Designing a minibinder against a cyanobacterial nucleotidyl transferase domain

The target was a polymerase nucleotidyl transferase domain-containing protein from Cyanobacteriota, and the sequence used may represent just one of its domains.

Target sequence: MIPFSQIQAFSQQIAERFEPERIILFGSYACGEPNKNSDVDLLVILPFEELPVHKAIEIRQRVPATFPLDLIARTPEQIQQRLEMGDFFIQDILNNGQVLYEAHHSRMD

The starting design was a helical minibinder of 77 residues: MITKEELISLLKRLAEKYSDNEKITSQLKVFIFDIEEADDPEDRILVAKEQIDVRFKHYDKDGDDVRSVVRKALGLD

The site on the target mixed oily and charged surfaces. Leu51, Val53 and Ile72 offered hydrophobic contacts, as did Met85, Phe88 and Phe89 around the Gly86–Asp87 loop. Arg74 and Arg82 supplied positive charge, Asp41 and Asp70 negative charge, and His54 a hydrogen-bonding partner. The binder met this surface with its second and third helices and the loop that followed them.

No binding experiments or measured structures stand behind what follows; both the structures and the outcomes are predictions. A script chose the binder mutations, and each mutant was built from and compared with the best design so far, called the template.

1. The Asp34→Ser, Glu37→Ala and Glu50→Ile mutant showed greatly reduced predicted binding. In the template, Asp34 on helix 2 formed salt bridges with the target's Arg74 and Arg82, and its neighbour Glu37 also paired with that Arg82. Binder Glu50, on helix 3, lay against target Val53 and Ile72. The mutant could not be placed reliably on the target. Removing three acids from a face that met two arginines probably spoiled the charge match, and the starting design remained the template.

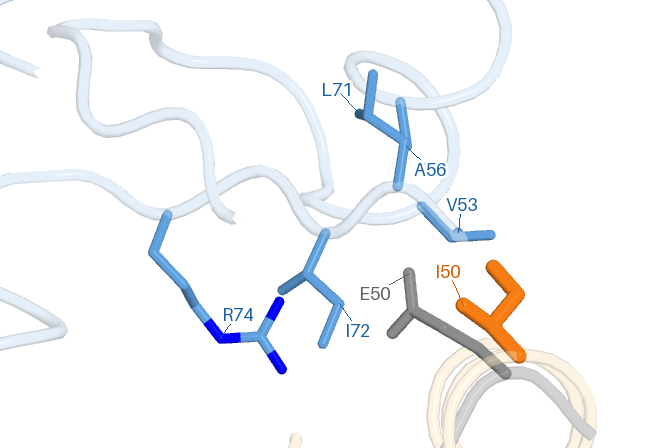
Glu50→Ile near target Val53, Ile72 and Arg74, with the old side chain in gray, the new one in orange and target residues in blue. Throughout, dashed lines are the polar contacts of just the one model drawn; the discussion ignores those that don't recur across predictions.

2. In the Gln27→Ala, Glu37→Arg and Asp43→Glu mutant, the predicted interaction was roughly preserved. Binder position 27 let go of target Phe88, and position 37 lost its salt bridge to target Arg82. The new Glu43 still rested on target Leu51 and His54, though without the hydrogen bond to the histidine. Gains elsewhere may have compensated, including a salt bridge from binder Glu50 to target Arg74. The acid at position 37 thus looked dispensable here, but the template was not replaced.

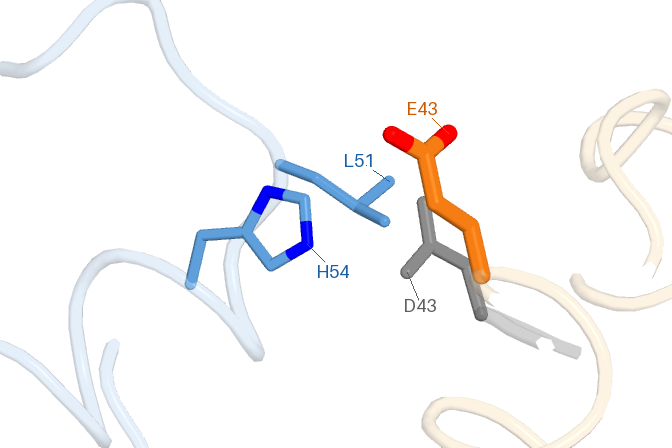
Asp43→Glu beside target Leu51 and His54.

3. With Ser26→Asn, Val30→Phe and Asp53→Ile in place, the design was predicted to bind better. Serine had hydrogen-bonded to the backbone of target Gly86, and the longer asparagine reached the backbone of Phe88 as well. Valine had covered target Met85 and Asp87, while the phenylalanine ring extended over Arg82 and Gly86 too. The new Ile53 only grazed target Asp70. A closer fit between helix 2 and the target loop seems the likeliest explanation, although no mutation was tested alone. All three entered the template.

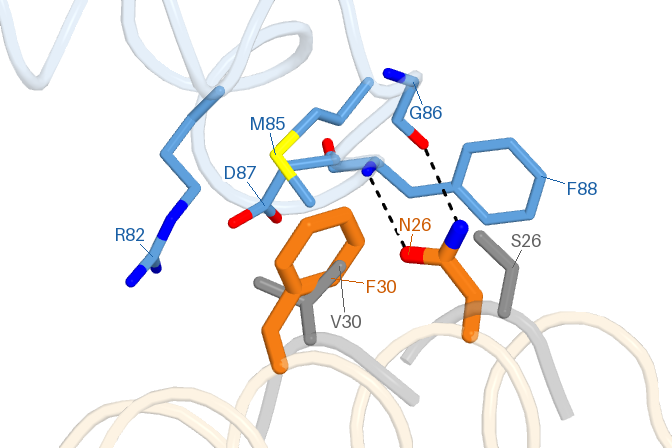
Val30→Phe and Ser26→Asn with target Arg82, Met85, Gly86, Asp87 and Phe88.

4. The model estimated that Phe30→Asp and Asp43→Asn sharply diminished binding. No dependable pose emerged, so only the old contacts offered clues. Aspartate at binder position 30 replaced a broad ring with a small negative group next to target Asp87, which would be expected to repel it. Asparagine at position 43 also removed the charge from the hydrogen-bonding partner of target His54. Neither mutation was kept.

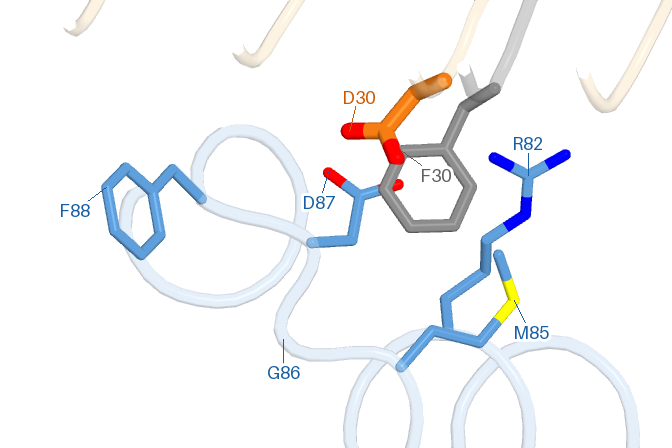
Phe30→Asp among target Arg82, Met85, Gly86, Asp87 and Phe88.

5. Introducing Phe30→Leu and Lys57→Arg lowered the predicted affinity. Leucine still met target Arg82, Met85 and Asp87 but no longer reached Gly86. In the binder loop after helix 3, arginine kept the lysine's salt bridges to target Asp41 and Asp70 and added one to Asp39. Poorer coverage by the leucine may have outweighed that extra pairing, since surface salt bridges must compete with water. The template stayed as it was.

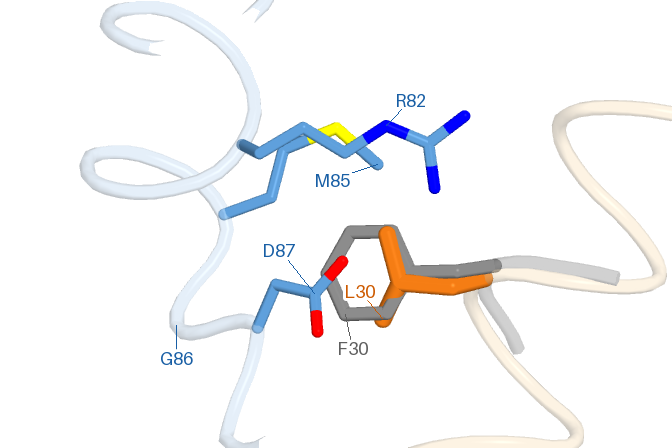
Phe30→Leu facing target Arg82, Met85, Gly86 and Asp87.

6. The Glu50→Val, Val54→Tyr and His58→Gln mutant showed much weaker computed binding. In the template, Glu50 did two jobs, leaning on target Val53 and Ile72 while its acid group paired with Arg74. Valine in its place merely brushed target Val53. Binder Val54 had nestled among target Phe26, Asp70, Ile72 and Phe89, but tyrosine met only Asp70, perhaps because it was too bulky. Binder position 58 also lost its faint contacts. The mutant was set aside.

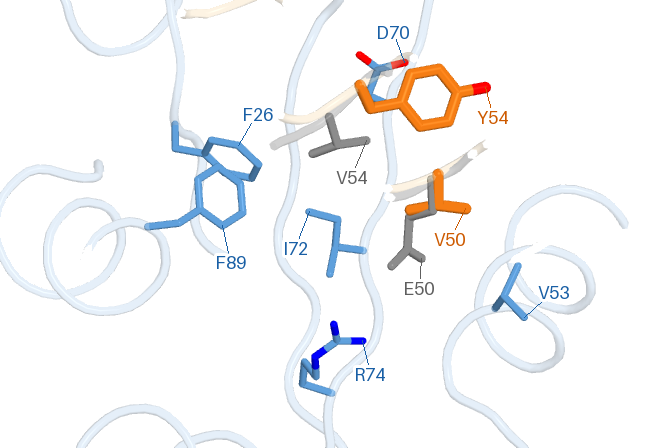
Val54→Tyr and Glu50→Val with target Phe26, Val53, Asp70, Ile72, Arg74 and Phe89.

7. In the Lys23→Glu and Lys57→Arg mutant, the modelled interaction was strengthened. The contacts did not explain why. Binder position 23 skimmed target Phe88 before and after, while Arg57 kept the salt bridge to target Asp41 and lost the one to Asp70. Both mutations joined the template. Because Lys57→Arg had also appeared in mutant 5, suspicion for that earlier decline fell more heavily on Phe30→Leu.

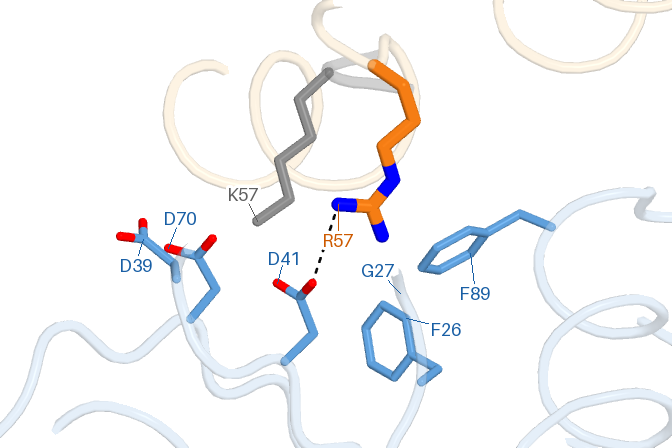
Lys57→Arg near target Phe26, Asp39, Asp41, Asp70 and Phe89.

8. With Phe30→Leu and Ile53→Val in place, the binder was expected to hold the target less well. Leucine retained target Met85 and Asp87 but lost Arg82 and Gly86, and the shorter valine made only glancing contact with target Asp70. Both mutations trimmed the interface, and neither was carried forward. Leucine had now accompanied a decline in two different settings, suggesting that the broad, flat ring suited this stretch of the target better.

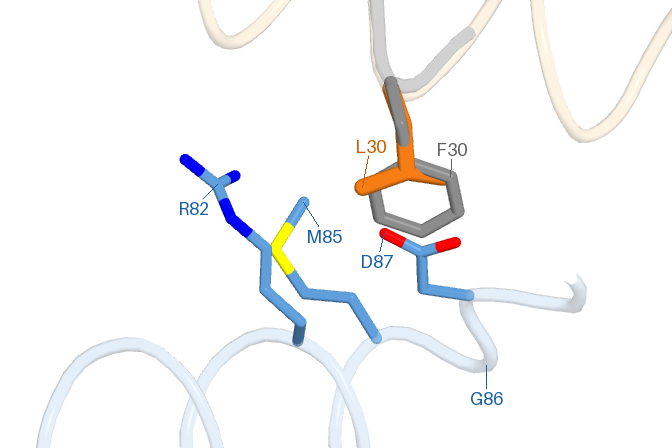
Phe30→Leu alongside target Arg82 and the Met85–Asp87 stretch.

9. The model estimated that Glu23→Asp and Glu37→Asp left binding about the same. Each mutation shortened an acidic side chain on helix 2 without changing its charge. Position 23 still grazed target Phe88, while position 37 kept a light touch on target Leu51 and lost one on Arg82. Such marginal contacts probably made side-chain length unimportant, and the template was retained.

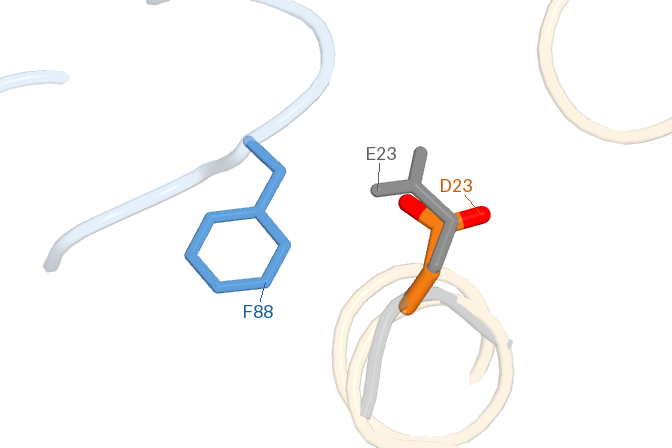
Glu23→Asp next to target Phe88.

10. Introducing Glu50→Ala and Gln51→Lys lowered the predicted affinity substantially. The binder adopted a different pose, in which alanine made none of the glutamate's contacts with target Val53, Ile72 and Arg74. Binder Gln51 had just reached target Arg74, whereas the lysine settled against target Phe89. Removing an acid and adding a base near that arginine plausibly disfavored the original arrangement. The mutant was dropped.

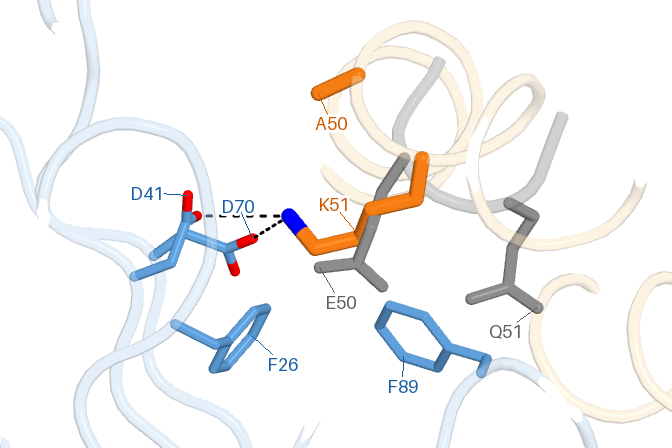
Glu50→Ala and Gln51→Lys, with the old binder overlaid on the new pose, near target Phe26, Asp41, Asp70 and Phe89.

11. The Leu11→Tyr, Gln27→Tyr and Val54→Ile mutant showed improved predicted binding. Binder Tyr27 lay against target Phe89, which glutamine had hardly reached. Position 54 meanwhile moved from target Phe89 to Asp70 and Ile72, and Tyr11, on helix 1, made no lasting target contact. The two larger interface residues may have covered the surface more fully between them, enough to offset a lost salt bridge from binder Arg55 to target Asp87. This mutant became the template.

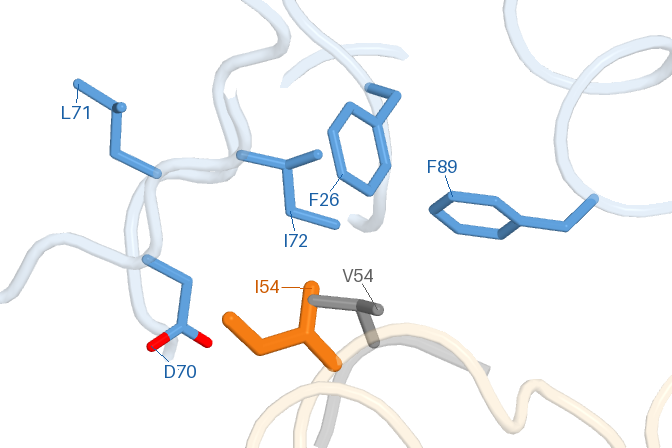
Val54→Ile among target Phe26, Asp70, Leu71, Ile72 and Phe89.

12. In the Glu22→Pro, Arg55→Leu and Arg57→Lys mutant, the computed interaction was weakened. Proline loosened the contact with target Phe88. Binder Arg55 had rested on target Phe89 despite sitting close to the like charges of Arg74 and Arg82; leucine removed that potential repulsion but also the contact. The new Lys57 paired with target Asp41 and Asp70 but gave up the arginine's packing against Phe26 and Phe89. Lost contact with aromatic rings may have been the cost, and the template stood.

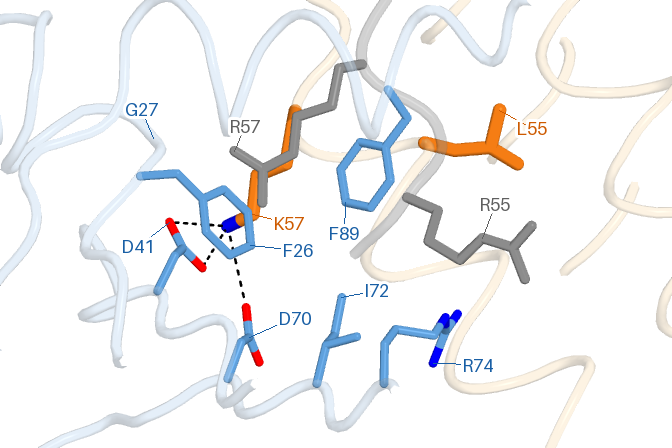
Arg57→Lys and Arg55→Leu with target Phe26, Asp41, Asp70, Arg74 and Phe89.

13. With Glu22→Pro, Lys29→Gln and Arg55→Leu in place, the design was predicted to bind worse. Once more, Pro22 only brushed target Phe88 and Leu55 found no steady partner, while binder position 29 lost a faint contact with target Met85. Keeping the binder's Arg57 did not prevent the decline. That pointed toward the two mutations shared with mutant 12, without distinguishing between them. None of the three was adopted.

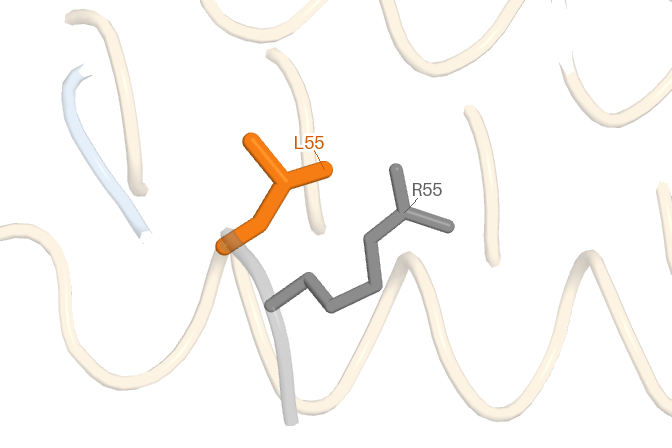
Arg55→Leu, with the old binder overlaid on the new pose and no target residue near enough to draw.

14. The model estimated that Glu23→Ser, Asp43→Ser and Arg55→Lys greatly diminished binding. The replaced residues had engaged target Phe88, the Leu51 and His54 pair, and Phe89, respectively. No trustworthy complex was obtained to show what survived. As in mutant 4, a large drop coincided with losing the acid at binder position 43, although the accompanying mutations could have contributed. The template was unchanged.

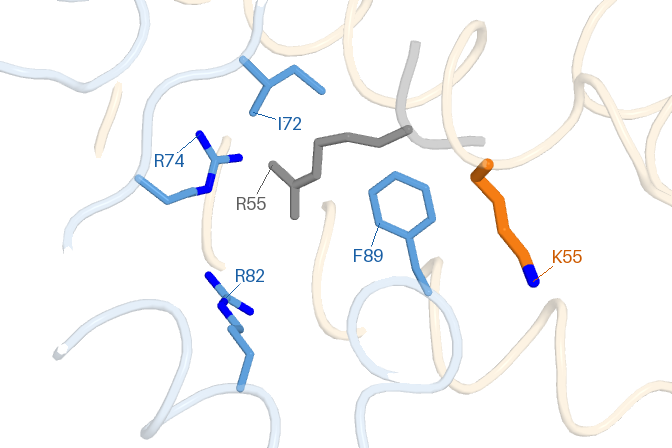
Arg55→Lys near target Ile72, Arg74, Arg82 and Phe89.

15. Introducing Asn26→Asp, Phe30→Tyr and Arg55→Asn cut the predicted affinity steeply. Binder position 26 stayed against target Phe88 but lost its hydrogen bonds to the target backbone, probably because aspartate lacks asparagine's donor group. Tyrosine hydrogen-bonded to the backbone of target Met85 and Gly86, yet no longer packed against Arg82 or Gly86. Binder Asn55 still met target Phe89. The new hydrogen bonds apparently could not make up for the losses, and the mutant was discarded.

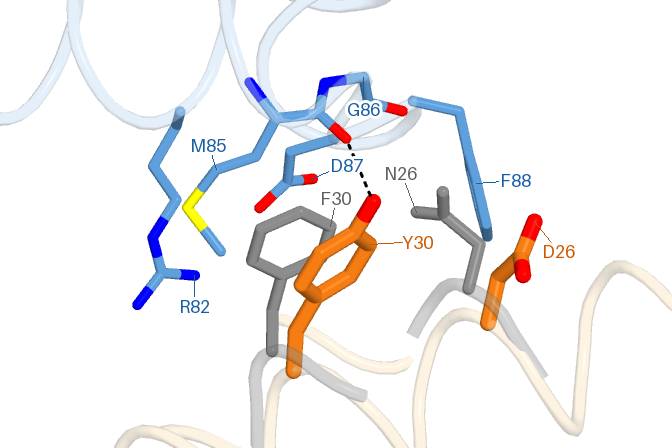
Phe30→Tyr and Asn26→Asp facing target Arg82, Met85, Gly86, Asp87 and Phe88.

16. The Glu23→Gly, Phe30→Tyr and Glu50→Ala mutant showed far weaker modelled binding. Its position on the target was uncertain, and each mutation offered a possible cause. Glycine removed a side chain that had met target Phe88 and may have loosened helix 2. Tyrosine added a hydroxyl to a ring already fitted against the target loop, and alanine could not pair with target Arg74. The template was kept.

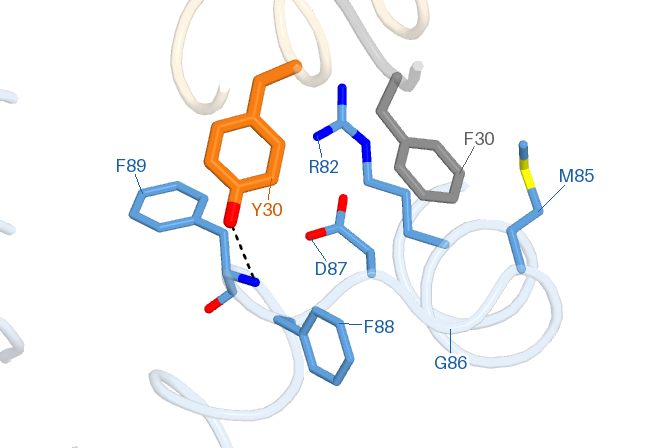
Phe30→Tyr with target Arg82 and the Met85–Phe89 stretch.

17. In the Lys49→Val and Arg67→Ile mutant, the predicted interaction was severely weakened. Neither original residue had steady contact with the target, and the mutant gave no reliable pose, so contacts could not account for the result. Valine and isoleucine favor helices less than lysine and arginine do, and might have unsettled binder helices 3 and 4, but that is conjecture. These mutations were not kept.

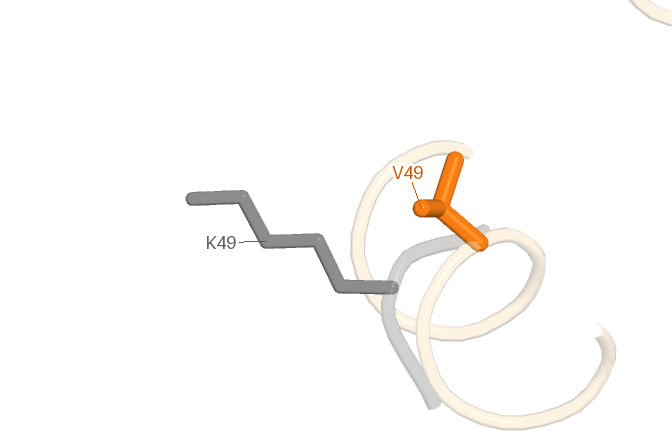
Lys49→Val, with the mutant overlaid on the earlier design's pose and no target residue near enough to draw.

The best design overall was mutant 11, which had a confidently modelled interface and was predicted to bind far better than the start. It carried Leu11→Tyr, Lys23→Glu, Ser26→Asn, Gln27→Tyr, Val30→Phe, Asp53→Ile, Val54→Ile and Lys57→Arg.

Final sequence: MITKEELISLYKRLAEKYSDNEEITNYLKFFIFDIEEADDPEDRILVAKEQIIIRFRHYDKDGDDVRSVVRKALGLD

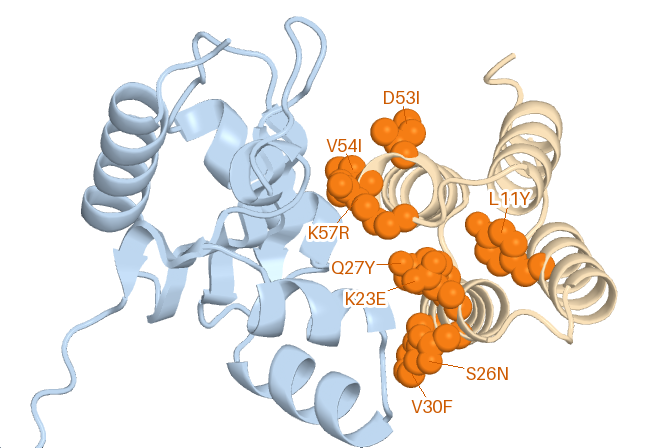
The whole final complex, with the target in pale blue, the binder in pale orange and side chains that differ from the start as orange spheres.

So what did this target want from a binder? Mutations always came in groups, so the preferences at single positions are inferences. On helix 2, the predictions favored a close fit to the target loop: an amide at position 26 to bond with the backbone of target Gly86 and Phe88, phenylalanine at 30 to cover target Arg82 and Met85 through Asp87, and an aromatic ring at 27 against target Phe89. They also favored keeping acids at binder positions 34, 43 and 50, opposite target Arg82, His54 and Arg74. Binder position 54 suited a branched hydrophobic residue near target Ile72. Arginines at binder positions 55 and 57 reached the target's aromatic rings, with the latter also pairing with target Asp41.

The predictions disfavored designs with leucine, tyrosine or aspartate at binder position 30, aspartate at 26, tyrosine at 54, a neutral residue at 43 or 50, or proline at 22 together with leucine at 55. Position 37 was more forgiving, but being outside the interface did not make a residue safe to change, as the hydrophobic replacements at 49 and 67 showed.